# A minibinder against a DUF5615 domain

## Two helices on the target

We start with a 64-residue helical minibinder, set against a DUF5615 domain-containing protein from Acidobacteriota.

The target sequence: MIVLDEQLNDAQIARDIARWYKGAVINILQLRPHTRIFDDAIPTLLRTIKQPIFVTINYTDFWKVAPASNNYCIICFKLSANEMYLISELLRRVFSLEEFRTKRSRMGAVVSVRGKSLQTYRAS

The starting binder: MDELFAAMYQAVDRQDWARAFALARRYRRYVRSGRASPMQRLRYRVFIALLLLQYREDRRRRQQ

The predicted pose of the binder on its target:
């Protein structure tokens, strides 16, 4: 299951991903409404889902801030709001990499995607 | 169920723990009845995890 951060709420983003991704694609607002519960609760939420992949452009709140866990994958894209249309293409490229080709191989990773640069830290 | 779902999060936002837990018990009965969709079951698990997180944080702050 791909869980899109709330600002990725354009239906076109989910449709573009669904063209090549066979699992469920949801926006986090489908699981909980907009609330004062901040981004530091996202790891707790993700632990309730079987092997979720959380996708965000909120780079500074997640990269090197979010704990890595074998219960989930987090992918942080360094993009502005007007670049959100690139998410499907970029995500597909990440999933084509040998390290991230399977749902199991994605678990435990927090991934940074900045232009052509990719960095990762993992649960030990 | 949508109204109950929204009311549960409003109770957490107001730190009305007695109401939040009471509403969670009402939603749990619906989930246990077998009528809940997979999404509604997931929404319940999400809410409980977030409720407990926020309740523990509030209790910790009040002890300082």

All the structures and binding effects here are model predictions, and experiments might show something different.

The binder's helix 1 lies along a target loop. Its F5 and Y9 cover the stretch from target L31 to P33, Y9 also reaches target I37, and D13 hydrogen-bonds to target T35.

On helix 3, the binder's L42, V46, L50 and L53 form a greasy stripe against target L31, I37, A41, T44, L45 and I49. Binder R43 and R45 hydrogen-bond to the target backbone at Q30 and T48, respectively, and Q54 leans on target I37.

Each round makes several substitutions in the baseline, the best binder so far.

## The target loop from L31 to I37

Round 1 brings Y9F, R45S and L53Y, and this variant is predicted to engage the target less strongly than the baseline. F9 keeps the tyrosine's contacts and adds target T35, while Y53 finds a hydrogen bond to target D40. But the short S45 loses arginine's bond to the backbone of target T48, and binder D13 loses its bond to T35. Those losses may outweigh the gains, and we keep the starting design.

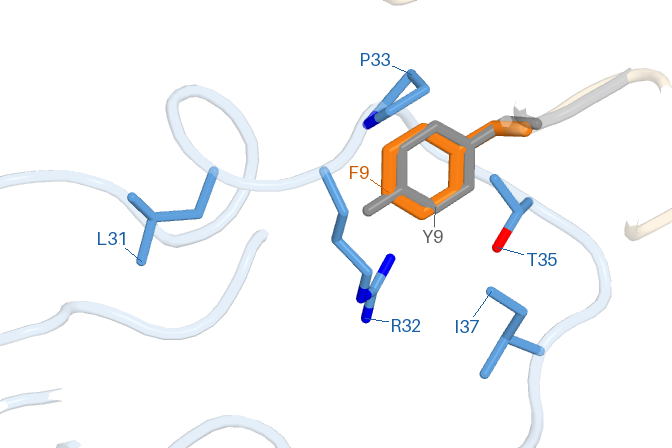
Y9F beside target L31, R32, P33, T35 and I37, with the old side chain in gray, the new one in orange and target residues in blue. Here and below, any dashes link polar atoms that lie close in one sampled model; a bond that most other predictions lack is treated as absent in the text.

Round 2 combines F5T, D13R, L42I and R45M. Per the model, these probably lower affinity sharply, and the binder has no reliable placement. With no new contacts to read, we can only infer from the old ones: threonine covers less of the loop than a ring does, and methionine cannot supply arginine's hydrogen bond.

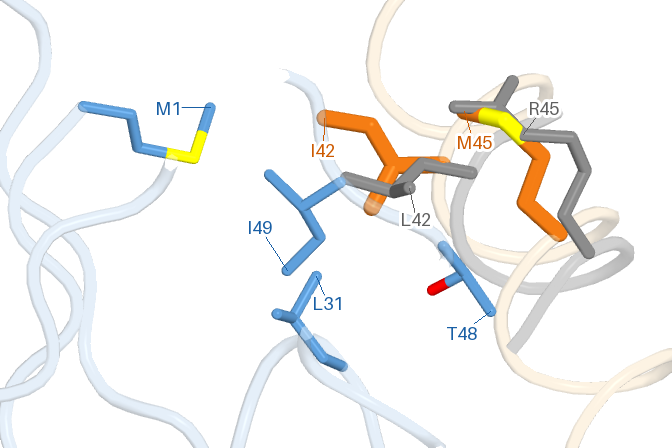
L42I and R45M with target M1, L31, T48 and I49.

Round 3 tries F5L, Y9W and L42K, and predicted affinity is compromised. L5 lets go of target L31 and R32, while W9 trades target P33 and I37 for H34 and T35. Binder D2 and A6 also meet target H34, so helix 1 seems to shift along the loop. K42 keeps target L31 but loses I49, a greasy partner that plausibly suits leucine better.

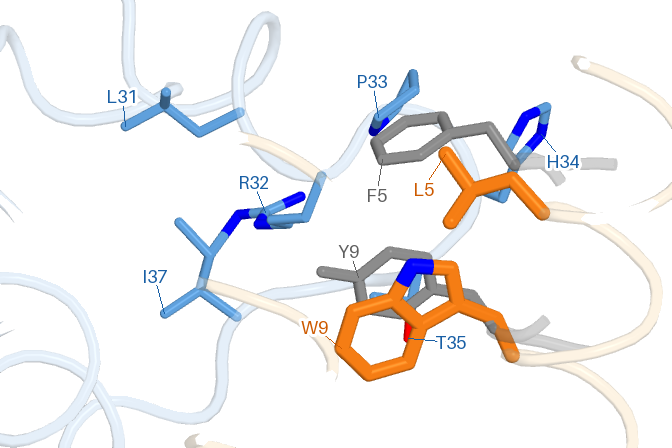
Y9W and F5L against target L31 through T35, and I37.

In round 4, the Y9M, R45Q and L53M variant is a much weaker predicted binder than the baseline. The model cannot settle on a complex. Flexible methionine may be a poor stand-in for the flat ring on target R32 and P33, though either of the other substitutions could be responsible.

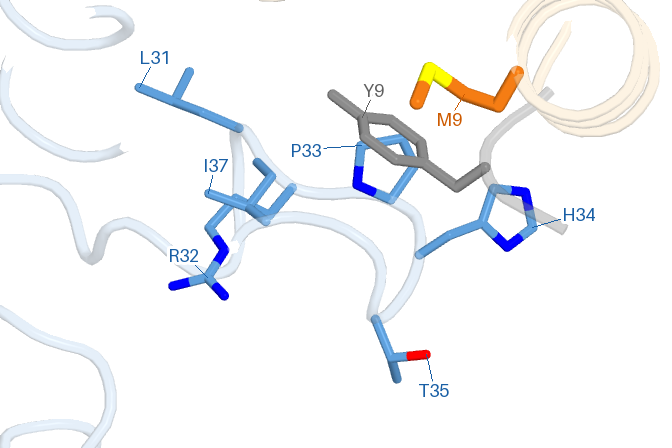
Y9M beside target L31 through T35, and I37.

Round 5 makes F5L, Q15G, P38E and R59Y, and the variant is expected to hold the target less tightly. Binder positions 15, 38 and 59 have no lasting contact before or after. L5, however, loses the phenylalanine's whole hold on target L31, R32 and P33. That suggests a ring is useful here, although the other changes could act through the binder's fold.

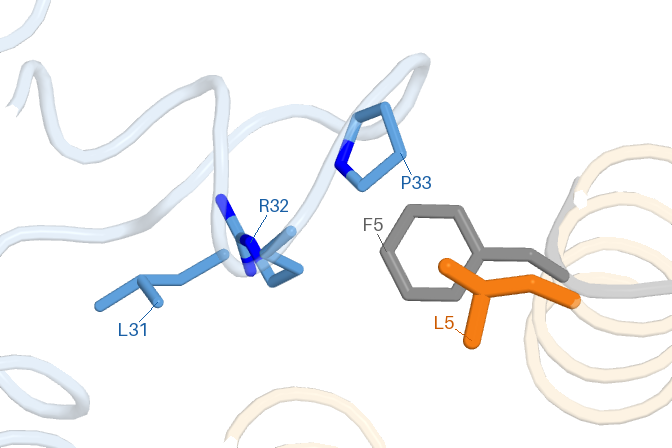
F5L with target L31, R32 and P33.

Round 6 takes F5R, Y9D and D13N, which the model says probably cut affinity steeply. No dependable pose emerges. Both rings on helix 1 give way to charged side chains, which are costly to bury and probably ill suited to covering target L31, P33 and I37.

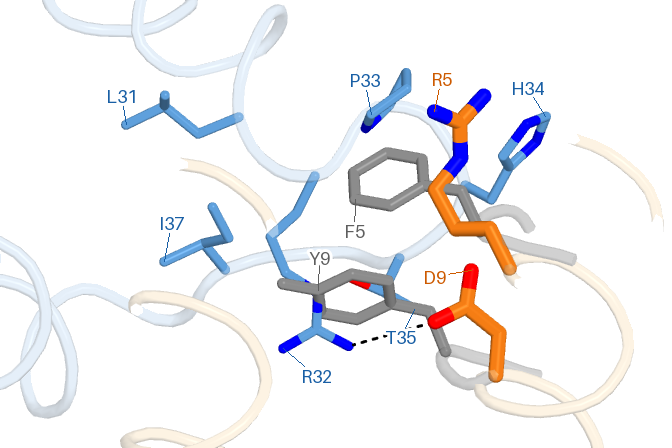
Y9D and F5R near target L31 through T35, and I37.

For round 7, with F5Q, D13G, R43K and A49G, computed affinity is badly compromised, and the binding geometry is uncertain. The ring at binder position 5 goes, as does the side chain that bonds to target T35. Glycine also tends to loosen helices, and here one enters each contacting helix. We cannot single out a cause.

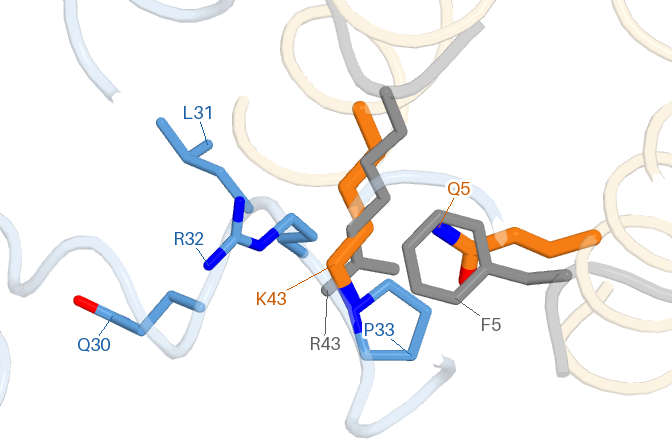
F5Q and R43K with target Q30, L31, R32 and P33.

Round 8 returns to F5L, Y9W and L42K and adds M39L, giving a weaker predicted binder than the baseline. Much as in round 3, L5 and W9 move toward target H34, and K42 loses target I49. Binder position 39 only grazes target Q30 and L31, and leucine there does not rescue the combination.

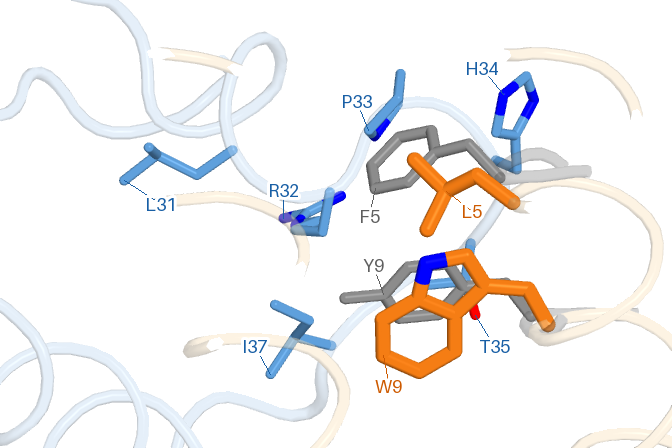
Y9W and F5L alongside target L31 through T35, and I37.

## Where helix 3 meets target L31 and T48

Round 9 introduces Y9W, M39Y, R45Y and V46Y, and the variant is modelled as engaging the target far less strongly. It finds no convincing position. The compact V46 sits against target L45 in the baseline, so a tyrosine there may crowd the interface, but four bulky rings arrive together.

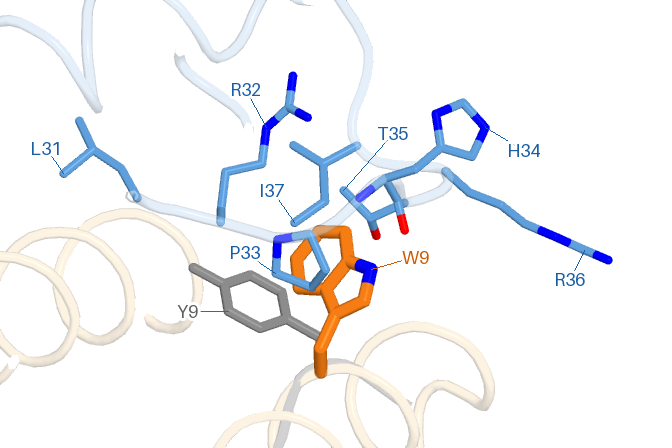
Y9W, overlaid on the earlier design's pose, with target L31 through I37.

Round 10 is Y9E, D13L, L42K and Q54F. By the model's account, affinity probably falls a long way, and the pose is unresolved. The chemistry is roughly inverted: charges replace binder residues touching target P33, I37 and I49, while leucine replaces the hydrogen-bond partner of target T35. That mismatch is a plausible cause.

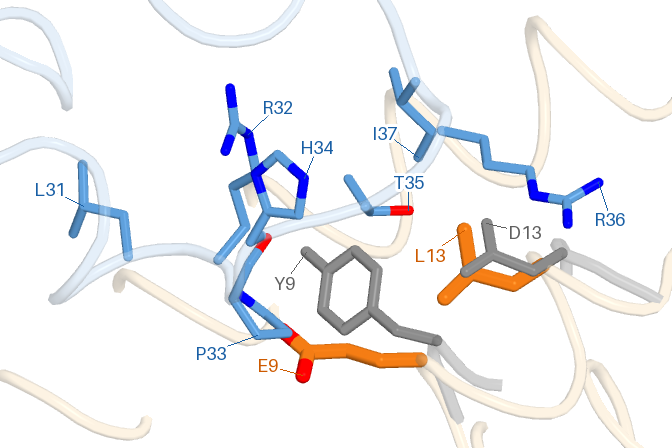
Y9E and D13L, overlaid on the earlier design's pose, with target L31 through I37.

With Y9L, L42Y, R43H and R45H in round 11, expected affinity is severely reduced. We get no trustworthy complex to inspect. Histidine is shorter than arginine and may not reach the target backbone at Q30 or T48, and the binder also gives up a ring on the loop.

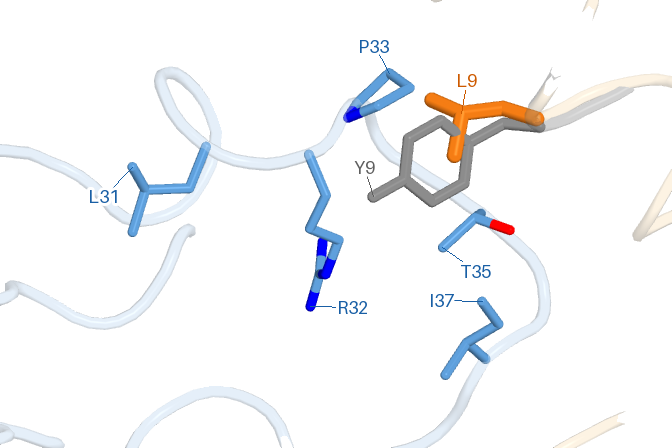
Y9L, overlaid on the earlier design's pose, with target L31, R32, P33, T35 and I37.

In round 12, F5Y, D13N, R43D and R45S make a far weaker binder in the prediction, with no clear docking position. Both arginines that bond to the target backbone become short residues. Aspartate in particular cannot normally donate a hydrogen bond, so it seems a poor replacement beside target Q30. The individual effects remain hidden.

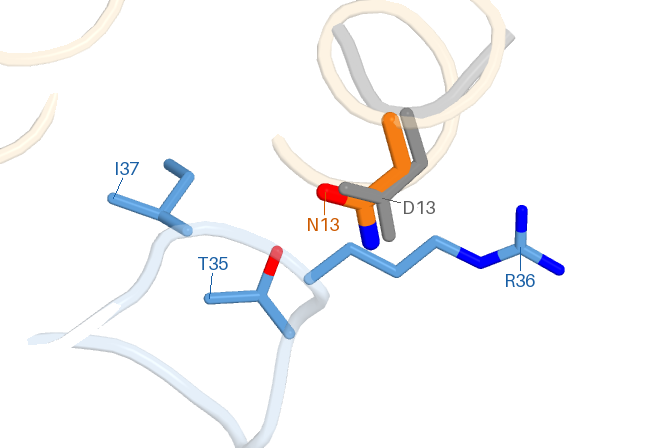
D13N, overlaid on the earlier design's pose, with target T35, R36 and I37.

Round 13 installs D13Y, M39F, L42F and Q54F, and the variant is predicted to grip the target much less firmly. The model is unsure where it sits. Phenylalanine at 42 is as greasy as leucine, but may fit poorly between target L31 and I49. Extra aromatic bulk, at least in this combination, does not appear to help.

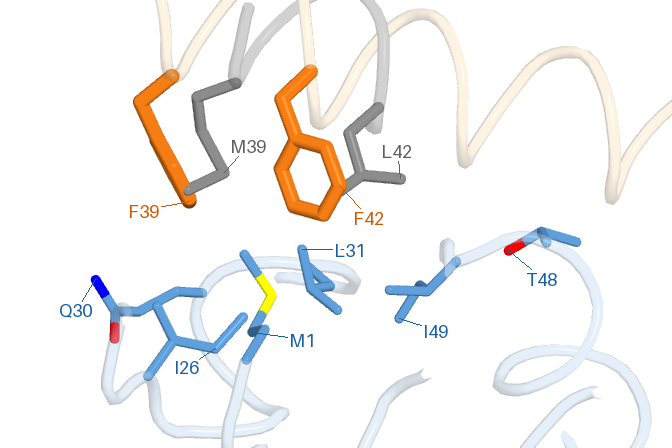
L42F and M39F with target M1, I26, Q30, L31, T48 and I49.

## The target helix from D40 to T48, and the neighboring loop

Round 14 tests F5N, L42K, A49I and L53I, which per the model probably weaken binding greatly. Again the placement is unreliable. Binder A49 lies just within reach of target T44 and T48, and L53 rests on target A41 and T44. Branched isoleucines may fit awkwardly there, but losing F5 and L42 could be explanation enough.

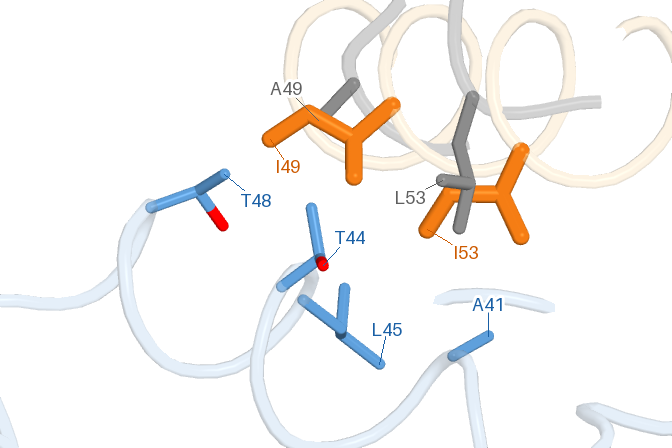
L53I and A49I against target A41, T44, L45 and T48.

Round 15 brings A6D, Y9W and E57R, and predicted affinity is improved. E57 has no lasting contact, whereas R57 forms a salt bridge with target D40. Putting a positive charge near that acid is an appealing explanation, though it is not tested alone. W9 rests on target R32 and T35, D6 brushes target P33, and binder D13 loses its hydrogen bond to T35.

Notice that Y9W also appears in three earlier, unsuccessful variants, so its company matters. All three substitutions carry forward into a new baseline.

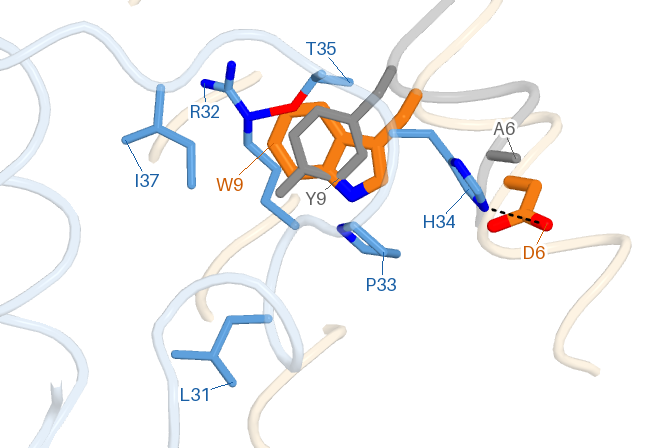
Y9W and A6D with target L31 through T35, and I37.

In round 16, the R43W, L50V, L53M and R57K variant is computed to be a much weaker binder than this baseline. No stable placement is found. Valine may fall short of target T44 and L45, where L50 sits. Lysine keeps the charge at 57 but has less reach toward target D40. These are possibilities only, and the baseline stays.

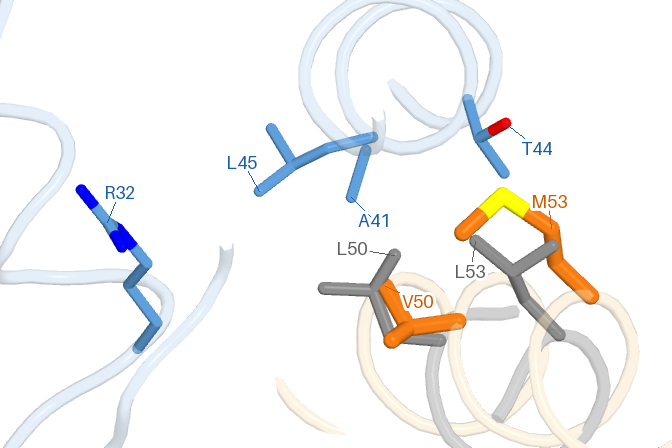
L53M and L50V with target R32, A41, T44 and L45.

Round 17 makes F5Y, R43K, L52P and Q54E, and the variant is predicted to engage the target more strongly than the baseline. Y5 keeps a ring on target L31 and P33 and adds a hydrogen bond to the L31 backbone. Q54 has no lasting contact in this baseline, but E54 forms a salt bridge with target R32, as binder D13 now does too. Binder D6 and Q10 pick up target H34.

These gains seem to outweigh K43 losing the bond to target Q30. P52 stays off the target, and proline usually strains a helix, so the contacts give no reason to credit it. All four substitutions are kept.

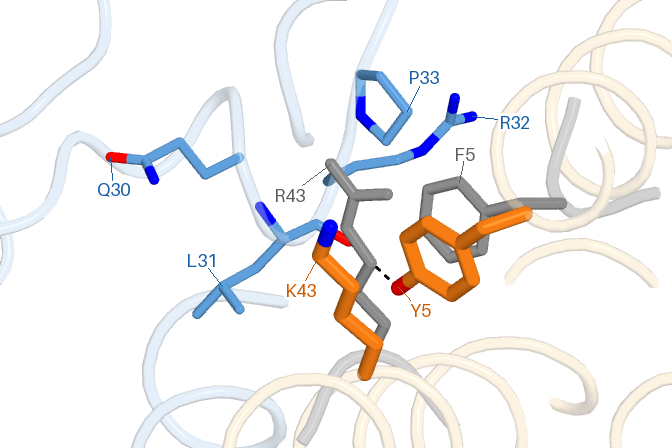
F5Y and R43K beside target Q30, L31, R32 and P33.

## The whole interface

The best design overall comes from round 17 and carries A6D, Y9W, E57R, F5Y, R43K, L52P and Q54E. Its predicted binding is far better than that of the start, and its interface is modelled with confidence.

The final binder: MDELYDAMWQAVDRQDWARAFALARRYRRYVRSGRASPMQRLKYRVFIALLPLEYRRDRRRRQQ

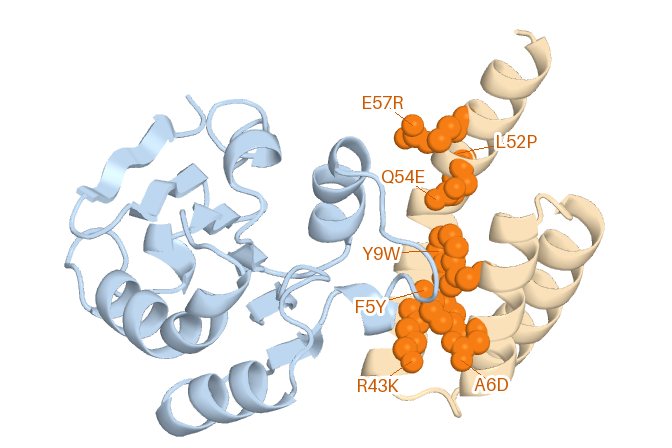
The final complex, with the target in pale blue, the binder in pale orange and the side chains that differ from the start as orange spheres.

So what does this target want? Because substitutions always come in groups, the answer is inferred from patterns. On helix 1, the predictions favor rings at binder positions 5 and 9, covering target L31 to P33, with tyrosine at 5 also bonding to the backbone. On helix 3, they favor the original aliphatic stripe of L42, V46, L50 and L53, with R45 reaching the backbone of target T48.

Around that core, they favor complementary charges: binder D13 and E54 for target R32, and binder R57 for target D40. D13 also bonds to target T35 in the final model, while the binder's bond to target Q30 appears dispensable.

The predictions argue against giving up the rings at 5 and 9, putting charge or extra bulk into the aliphatic stripe, and replacing D13 or R45. Every variant that makes one of those moves is predicted to bind less well.